# A nanobody against a DUF5615 domain-containing protein

The starting design is a nanobody that rests against a largely helical surface of its target, a DUF5615 domain-containing protein from the Terrabacteria group. All structures and binding outcomes here are computed predictions, not measurements.

Target sequence: MAIALYMDENVPRQILLGLRLRGVDVLSVQEEQRSGDPDPQVLARANKLQRVLFTRDDDFLAIANQLLQEETNFIGIIYAAQQMASIGVCVRDLELIAKVSDLEDFANHIQYLPL

Starting nanobody: EVQLVESGGGVVQPGGSLRLSCAASGFTDDDDSMSWVRQAPGKGPEWVSAIILRNDKTYYADSVKGRFTISRDNSKNTLYLQMNSLRPEDTALYYCAKDRINEDGGLETISSQGTLVTVSS

Residues are numbered sequentially along each chain, not by an antibody scheme. The binder's Trp47, Ala50 and Tyr59 gather around target Leu96, while its long third loop reaches target Gly88, Val89 and Arg92. The starting design is the current lead until a mutant improves on it.

## The surface around target Arg92 and Leu96

Problem: What happens on changing binder leucine 107 to glutamine?

Solution: The swap is predicted to diminish binding sharply and is dropped. Leu107 nestles against target Arg22, Val91 and Arg92, whereas the mutant cannot be placed reliably. Valine and the carbon stems of two arginines probably suit a hydrocarbon better than a polar amide.

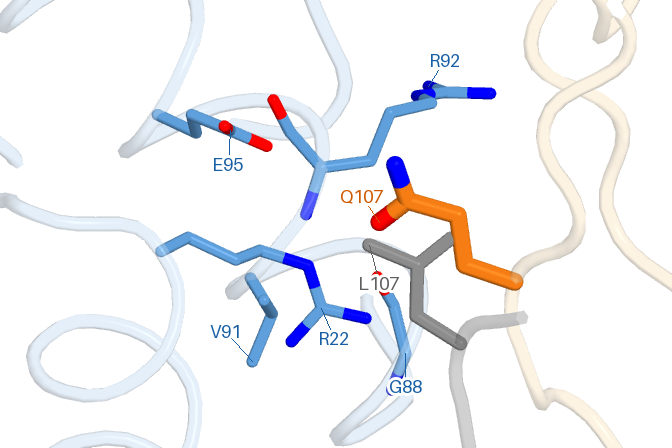
Leucine 107 to glutamine, with the old side chain gray, the new one orange and target residues, including Arg22, Val91 and Arg92, blue. These views use one predicted model apiece and draw its polar contacts as dashes; the discussion ignores those that don't recur across predictions.

Problem: How does changing binder isoleucine 52 to glutamate fare?

Solution: It is predicted to diminish binding, so isoleucine stays. Ile52 only grazes target Arg92, Asp93 and Leu96, and the mutant's position is uncertain. Such light contacts explain little, though a charge may be unwelcome beside Asp93 and Leu96.

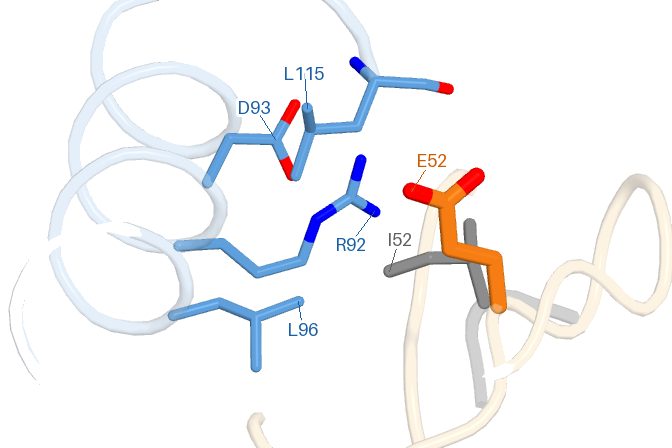
Isoleucine 52 to glutamate, overlaid on the earlier pose, near target Arg92, Asp93, Leu96 and Leu115.

Problem: What follows from changing binder serine 33 to tyrosine?

Solution: This swap is predicted to boost binding, and the mutant becomes the current lead. Serine hardly reaches target Arg92. Tyrosine lies against Arg92, Asp93 and Leu96 and hydrogen-bonds to Asp93, while binder Ile101 gains contact with Arg92. The ring appears to fill spare room and deliver its hydroxyl to a partner.

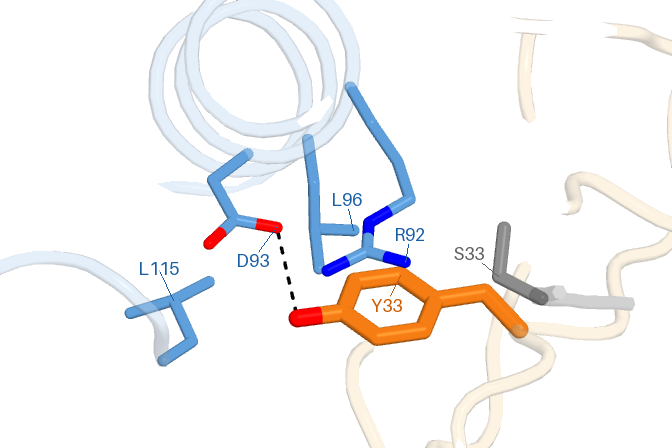
Serine 33 to tyrosine beside target Arg92, Asp93 and Leu96.

Problem: What about changing binder tyrosine 59 to glutamate and isoleucine 101 to tyrosine together?

Solution: The pair is predicted to diminish binding greatly and is discarded. In the current lead, Tyr59 covers target Leu96 and Val100, and Ile101 meets Gly88, Val89 and Arg92. The mutant has no dependable placement. Charge on a nonpolar patch, crowding by the new ring, or both could be responsible.

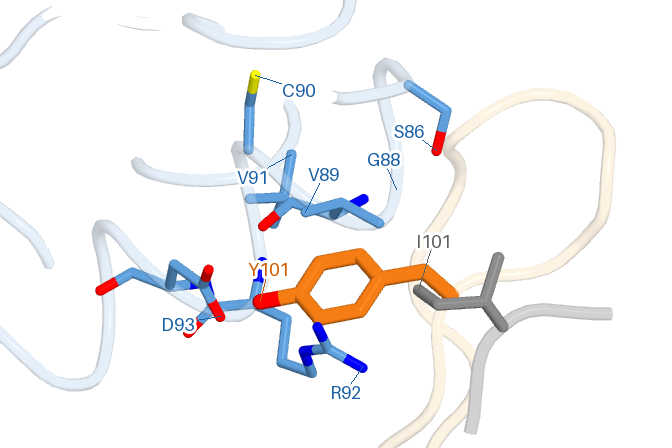
Isoleucine 101 to tyrosine, overlaid on the earlier pose, near target Gly88, Val89 and Arg92.

## The edges at target Leu115 and Arg22

Problem: What is the effect of changing binder arginine 54 to tryptophan?

Solution: It is predicted to diminish binding severely, so arginine remains. Arg54 hydrogen-bonds to the backbone of Leu115, the target's last residue, and no convincing complex emerges with tryptophan. A rigid ring may be unable to reproduce the reach of arginine's flexible donor group.

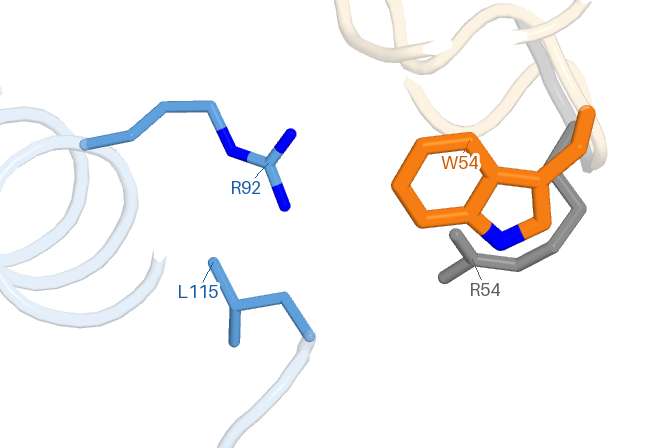
Arginine 54 to tryptophan, overlaid on the earlier pose, near target Arg92 and Leu115.

Problem: How does the design respond to changing binder threonine 109 to glycine?

Solution: The swap is predicted to diminish binding sharply and is not kept. Thr109 hydrogen-bonds to target Arg22, while the mutant's placement is unresolved. Glycine removes the hydroxyl and loosens the backbone, either of which might matter.

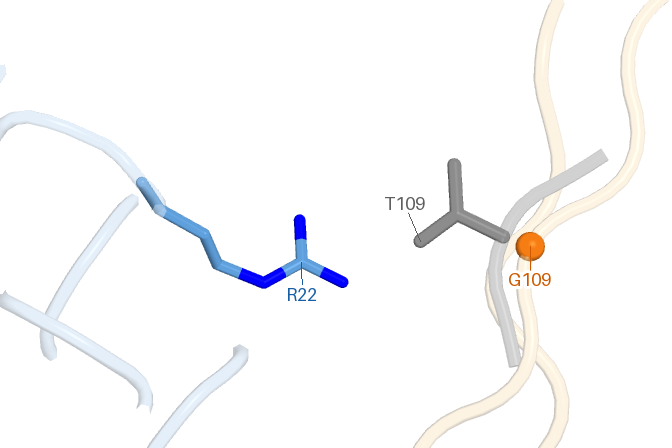
Threonine 109 to glycine beside target Arg22.

Problem: What comes of changing binder isoleucine 52 to histidine?

Solution: Histidine is predicted to diminish binding greatly and is set aside. In the current lead, Ile52 rests on target Leu115, but the mutant finds no reliable fit. Together with the glutamate result, this suggests a preference for a nonpolar side chain.

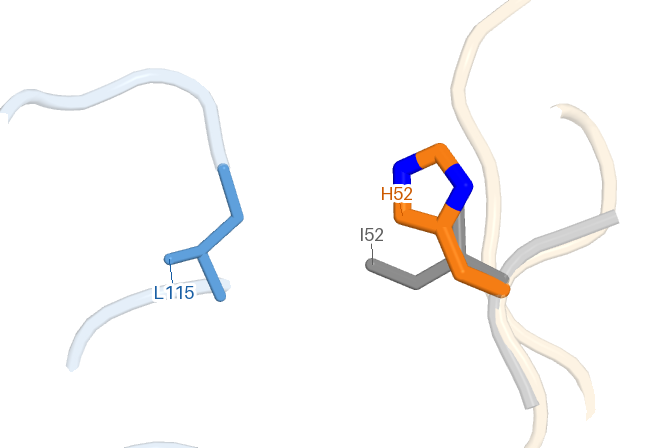
Isoleucine 52 to histidine beside target Leu115.

Problem: Which way does changing binder threonine 109 to glutamate move the prediction?

Solution: It is predicted to diminish binding steeply, and threonine stays. Glutamate might seem able to replace the hydrogen bond to target Arg22 with a salt bridge, yet no trustworthy complex results. Opposite charge alone is apparently insufficient.

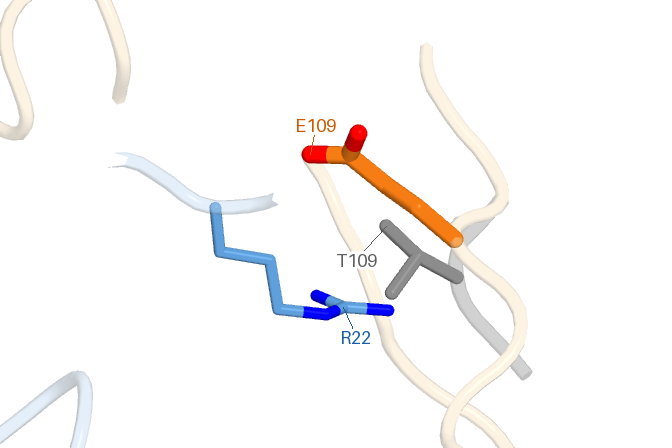
Threonine 109 to glutamate, overlaid on the earlier pose, beside target Arg22.

Problem: What happens on changing binder threonine 109 to methionine?

Solution: This too is predicted to diminish binding greatly and is dropped. Methionine has no hydroxyl to offer target Arg22, and the mutant's pose is uncertain. Losses with tiny, acidic and nonpolar replacements suggest that threonine's short, branched, polar shape matters.

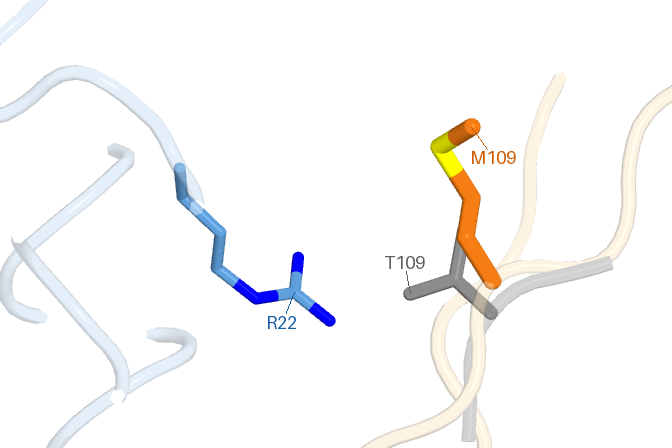
Threonine 109 to methionine beside target Arg22.

Problem: How does the binder fare with tyrosine 33 to glutamate plus threonine 109 to isoleucine?

Solution: Together they are predicted to diminish binding severely, and neither is kept. The mutant, which cannot be positioned with confidence, gives up the ring against target Arg92, Asp93 and Leu96, along with the hydroxyls facing Asp93 and Arg22. The two swaps' shares of the loss cannot be separated.

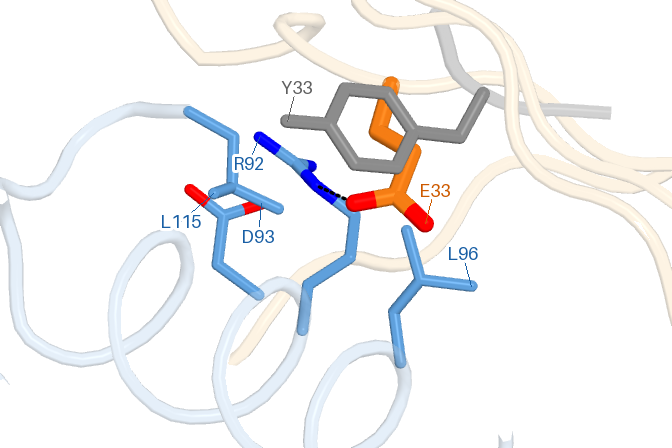
Tyrosine 33 to glutamate near target Arg92, Asp93 and Leu96.

## The long binder loop and the target helix

Problem: What follows from changing binder glycine 105 to lysine and glycine 106 to leucine?

Solution: The pair is predicted to boost binding, and both join Tyr33 in the current lead. Lys105 keeps the backbone hydrogen bond with target Gly88 and trades one to Ser86 for packing against that residue. Gly106 merely brushes Gly88, whereas Leu106 leans on target Ile87. The added surface may outweigh binder Ile101's lost contact with Arg92, though neither swap can be credited alone.

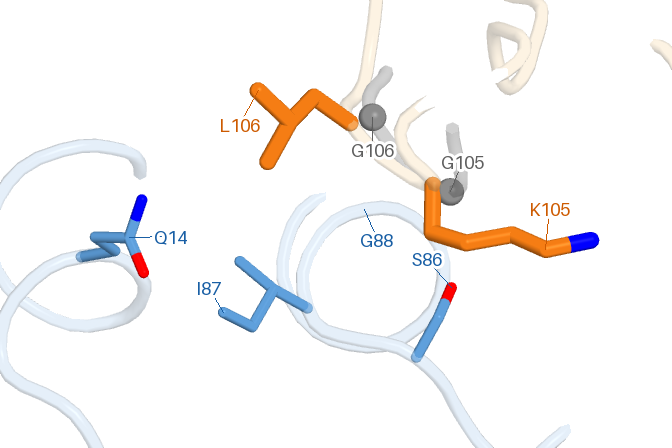
Glycine 105 to lysine and glycine 106 to leucine near target Ser86, Ile87 and Gly88.

Problem: What about changing binder tyrosine 59 to isoleucine along with isoleucine 101 to tyrosine?

Solution: This combination is predicted to diminish binding sharply and is discarded. It alters the side chains covering target Leu96 and Val100 and meeting Gly88 and Val89, leaving no credible pose. Both mutants carrying Tyr101 fare badly, but both also lose Tyr59, so the cause remains open.

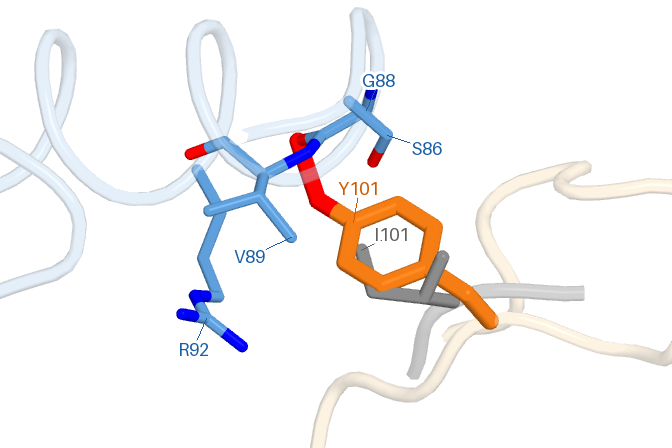
Isoleucine 101 to tyrosine near target Gly88, Val89 and Arg92.

Problem: What is the effect of changing binder aspartate 99 to glutamine?

Solution: The swap is predicted to boost binding greatly, making this mutant the current lead. Both side chains lie against target Arg92, but aspartate also puts a negative charge near target Glu95. A neutral amide probably relieves that repulsion.

Contacts shift elsewhere too. Binder Trp47, Ala50 and Ile52 gain packing with target Glu95, Leu96 and Leu115 respectively, while binder Lys105, Leu106 and Leu107 lose theirs with Ser86, Ile87 and Gly88.

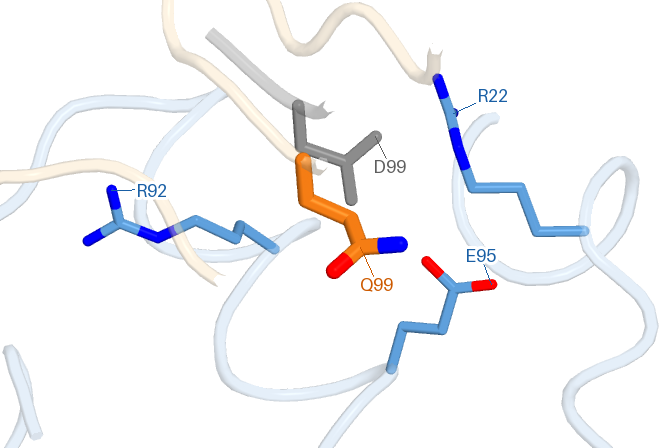
Aspartate 99 to glutamine near target Arg22, Arg92 and Glu95.

## The helix face and its rim

Problem: What comes of changing binder tyrosine 33 to arginine?

Solution: Arginine is predicted to diminish binding steeply and is rejected. Tyr33 now hydrogen-bonds to target Arg92 and Asp93 and lies against both and Leu96, while Arg33 retains only Leu96. The binder shifts, losing the hydrogen bonds from its Arg54 and Lys105 and the contact of its Gln99 with Arg92. Losing the ring and placing like charges together may both contribute.

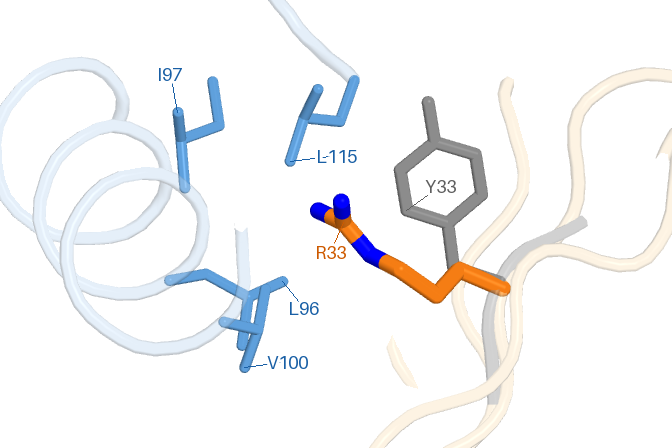
Tyrosine 33 to arginine, with the old binder overlaid on the new pose, near target Leu96, Ile97, Val100 and Leu115.

Problem: How does changing binder isoleucine 101 to arginine fare?

Solution: It is predicted to diminish binding greatly, so isoleucine stays. Ile101 sits against target Gly88, Val89 and Arg92. The mutant docks differently, with Arg101 forming a salt bridge to target Asp105. That new pairing apparently does not repay the loss of the original fit.

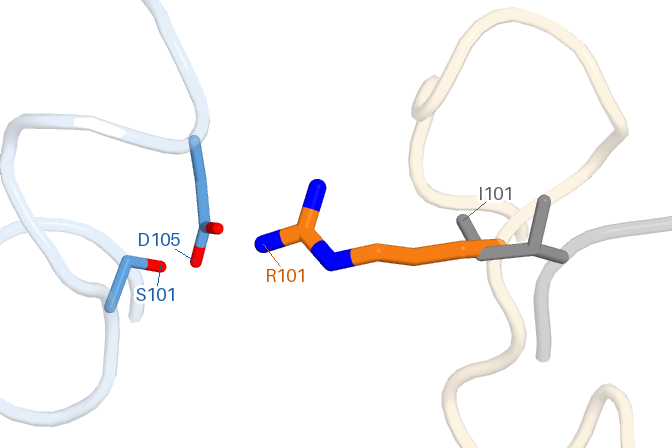
Isoleucine 101 to arginine, with the old binder overlaid on the new pose, near target Ser101 and Asp105.

Problem: What follows from changing binder tyrosine 33 to lysine and leucine 107 to tryptophan?

Solution: The pair is predicted to diminish binding and is not carried forward. The binder adopts another pose, with Lys33 on target Val100 in place of tyrosine's contacts around Asp93. Position 107 leaves target Arg22, Val91 and Arg92 for Leu96, Ile97, Phe106, Gln111 and Leu115, its backbone hydrogen-bonding to Gln111. A well-surrounded tryptophan need not mean a better interface, and either swap could drive the move.

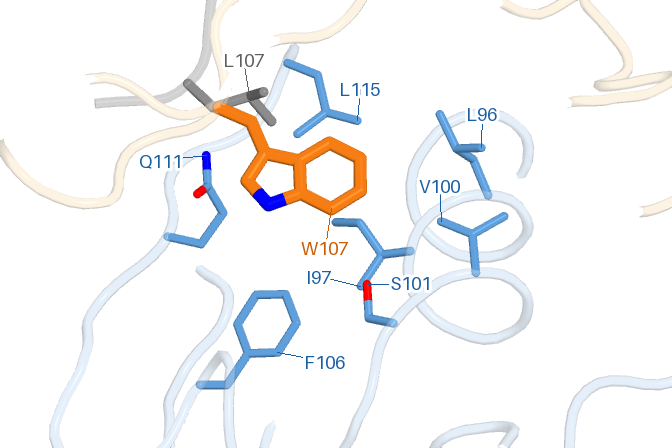
Leucine 107 to tryptophan, with the old binder overlaid on the new pose, near target Leu96, Ile97, Phe106, Gln111 and Leu115.

Problem: What happens on changing binder isoleucine 101 to glutamate?

Solution: The swap is predicted to diminish binding severely and is dropped. No reliable arrangement replaces isoleucine's fit against target Gly88, Val89 and Arg92. Since both charges fare poorly here, the site probably prefers a compact hydrocarbon.

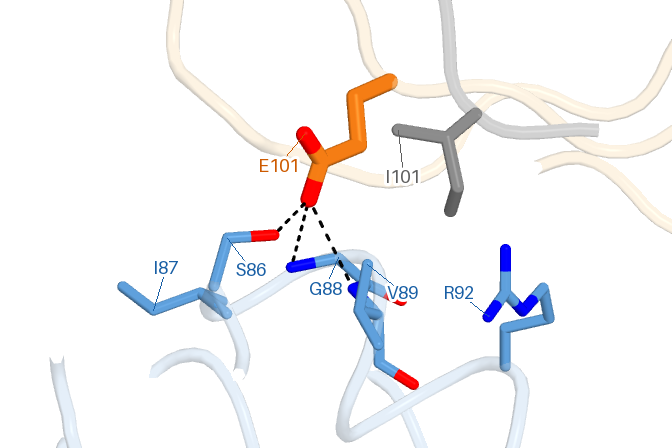
Isoleucine 101 to glutamate near target Gly88, Val89 and Arg92.

Problem: How does the design respond to changing binder arginine 54 to phenylalanine?

Solution: Phenylalanine is predicted to diminish binding sharply, so the current lead stands. Its ring cannot donate arginine's hydrogen bond to the backbone of target Leu115, and the mutant's placement is doubtful. As with tryptophan, aromatic bulk seems a poor substitute.

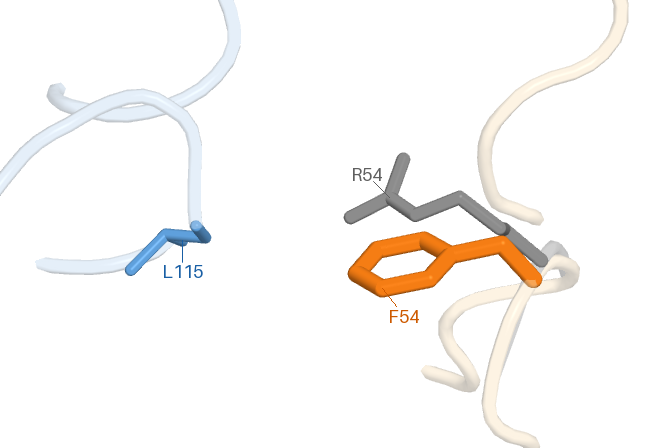
Arginine 54 to phenylalanine, overlaid on the earlier pose, beside target Leu115.

## The whole interface

The best design carries serine 33 to tyrosine, aspartate 99 to glutamine, glycine 105 to lysine and glycine 106 to leucine. Together these are predicted to boost binding greatly over the start, with a confidently modelled interface.

Best design: EVQLVESGGGVVQPGGSLRLSCAASGFTDDDDYMSWVRQAPGKGPEWVSAIILRNDKTYYADSVKGRFTISRDNSKNTLYLQMNSLRPEDTALYYCAKQRINEDKLLETISSQGTLVTVSS

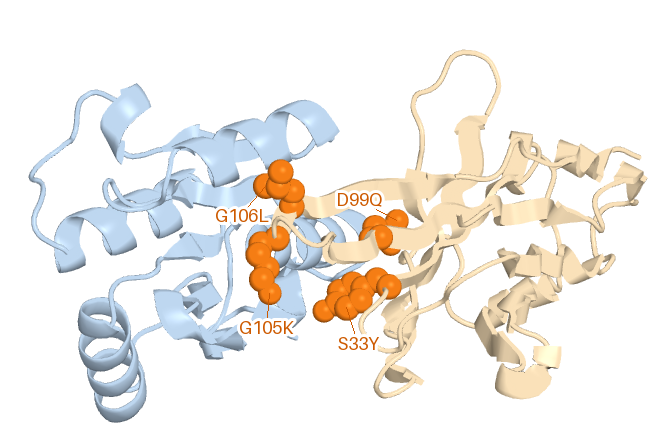
The final complex, with the target pale blue, the binder pale orange and side chains that differ from the start as orange spheres.

The predictions favor a binder that covers the target helix from Gly88 to Val100. At the centre, they favor tyrosine at binder position 33 for packing and hydrogen bonds, neutral glutamine at 99 near target Glu95, and aliphatic side chains at 101 and 107. At the edges, they favor nonpolar Ile52 and the donor Arg54 beside target Leu115, and small, polar Thr109. Binder Tyr59 and the Lys105 and Leu106 pair are supported only by combined swaps.

The predictions disfavor an acid at binder position 99, charges at 33 or 101, polar replacements at 52 or 107, aromatic rings at 54, and swaps that gain local contacts while displacing the whole binder.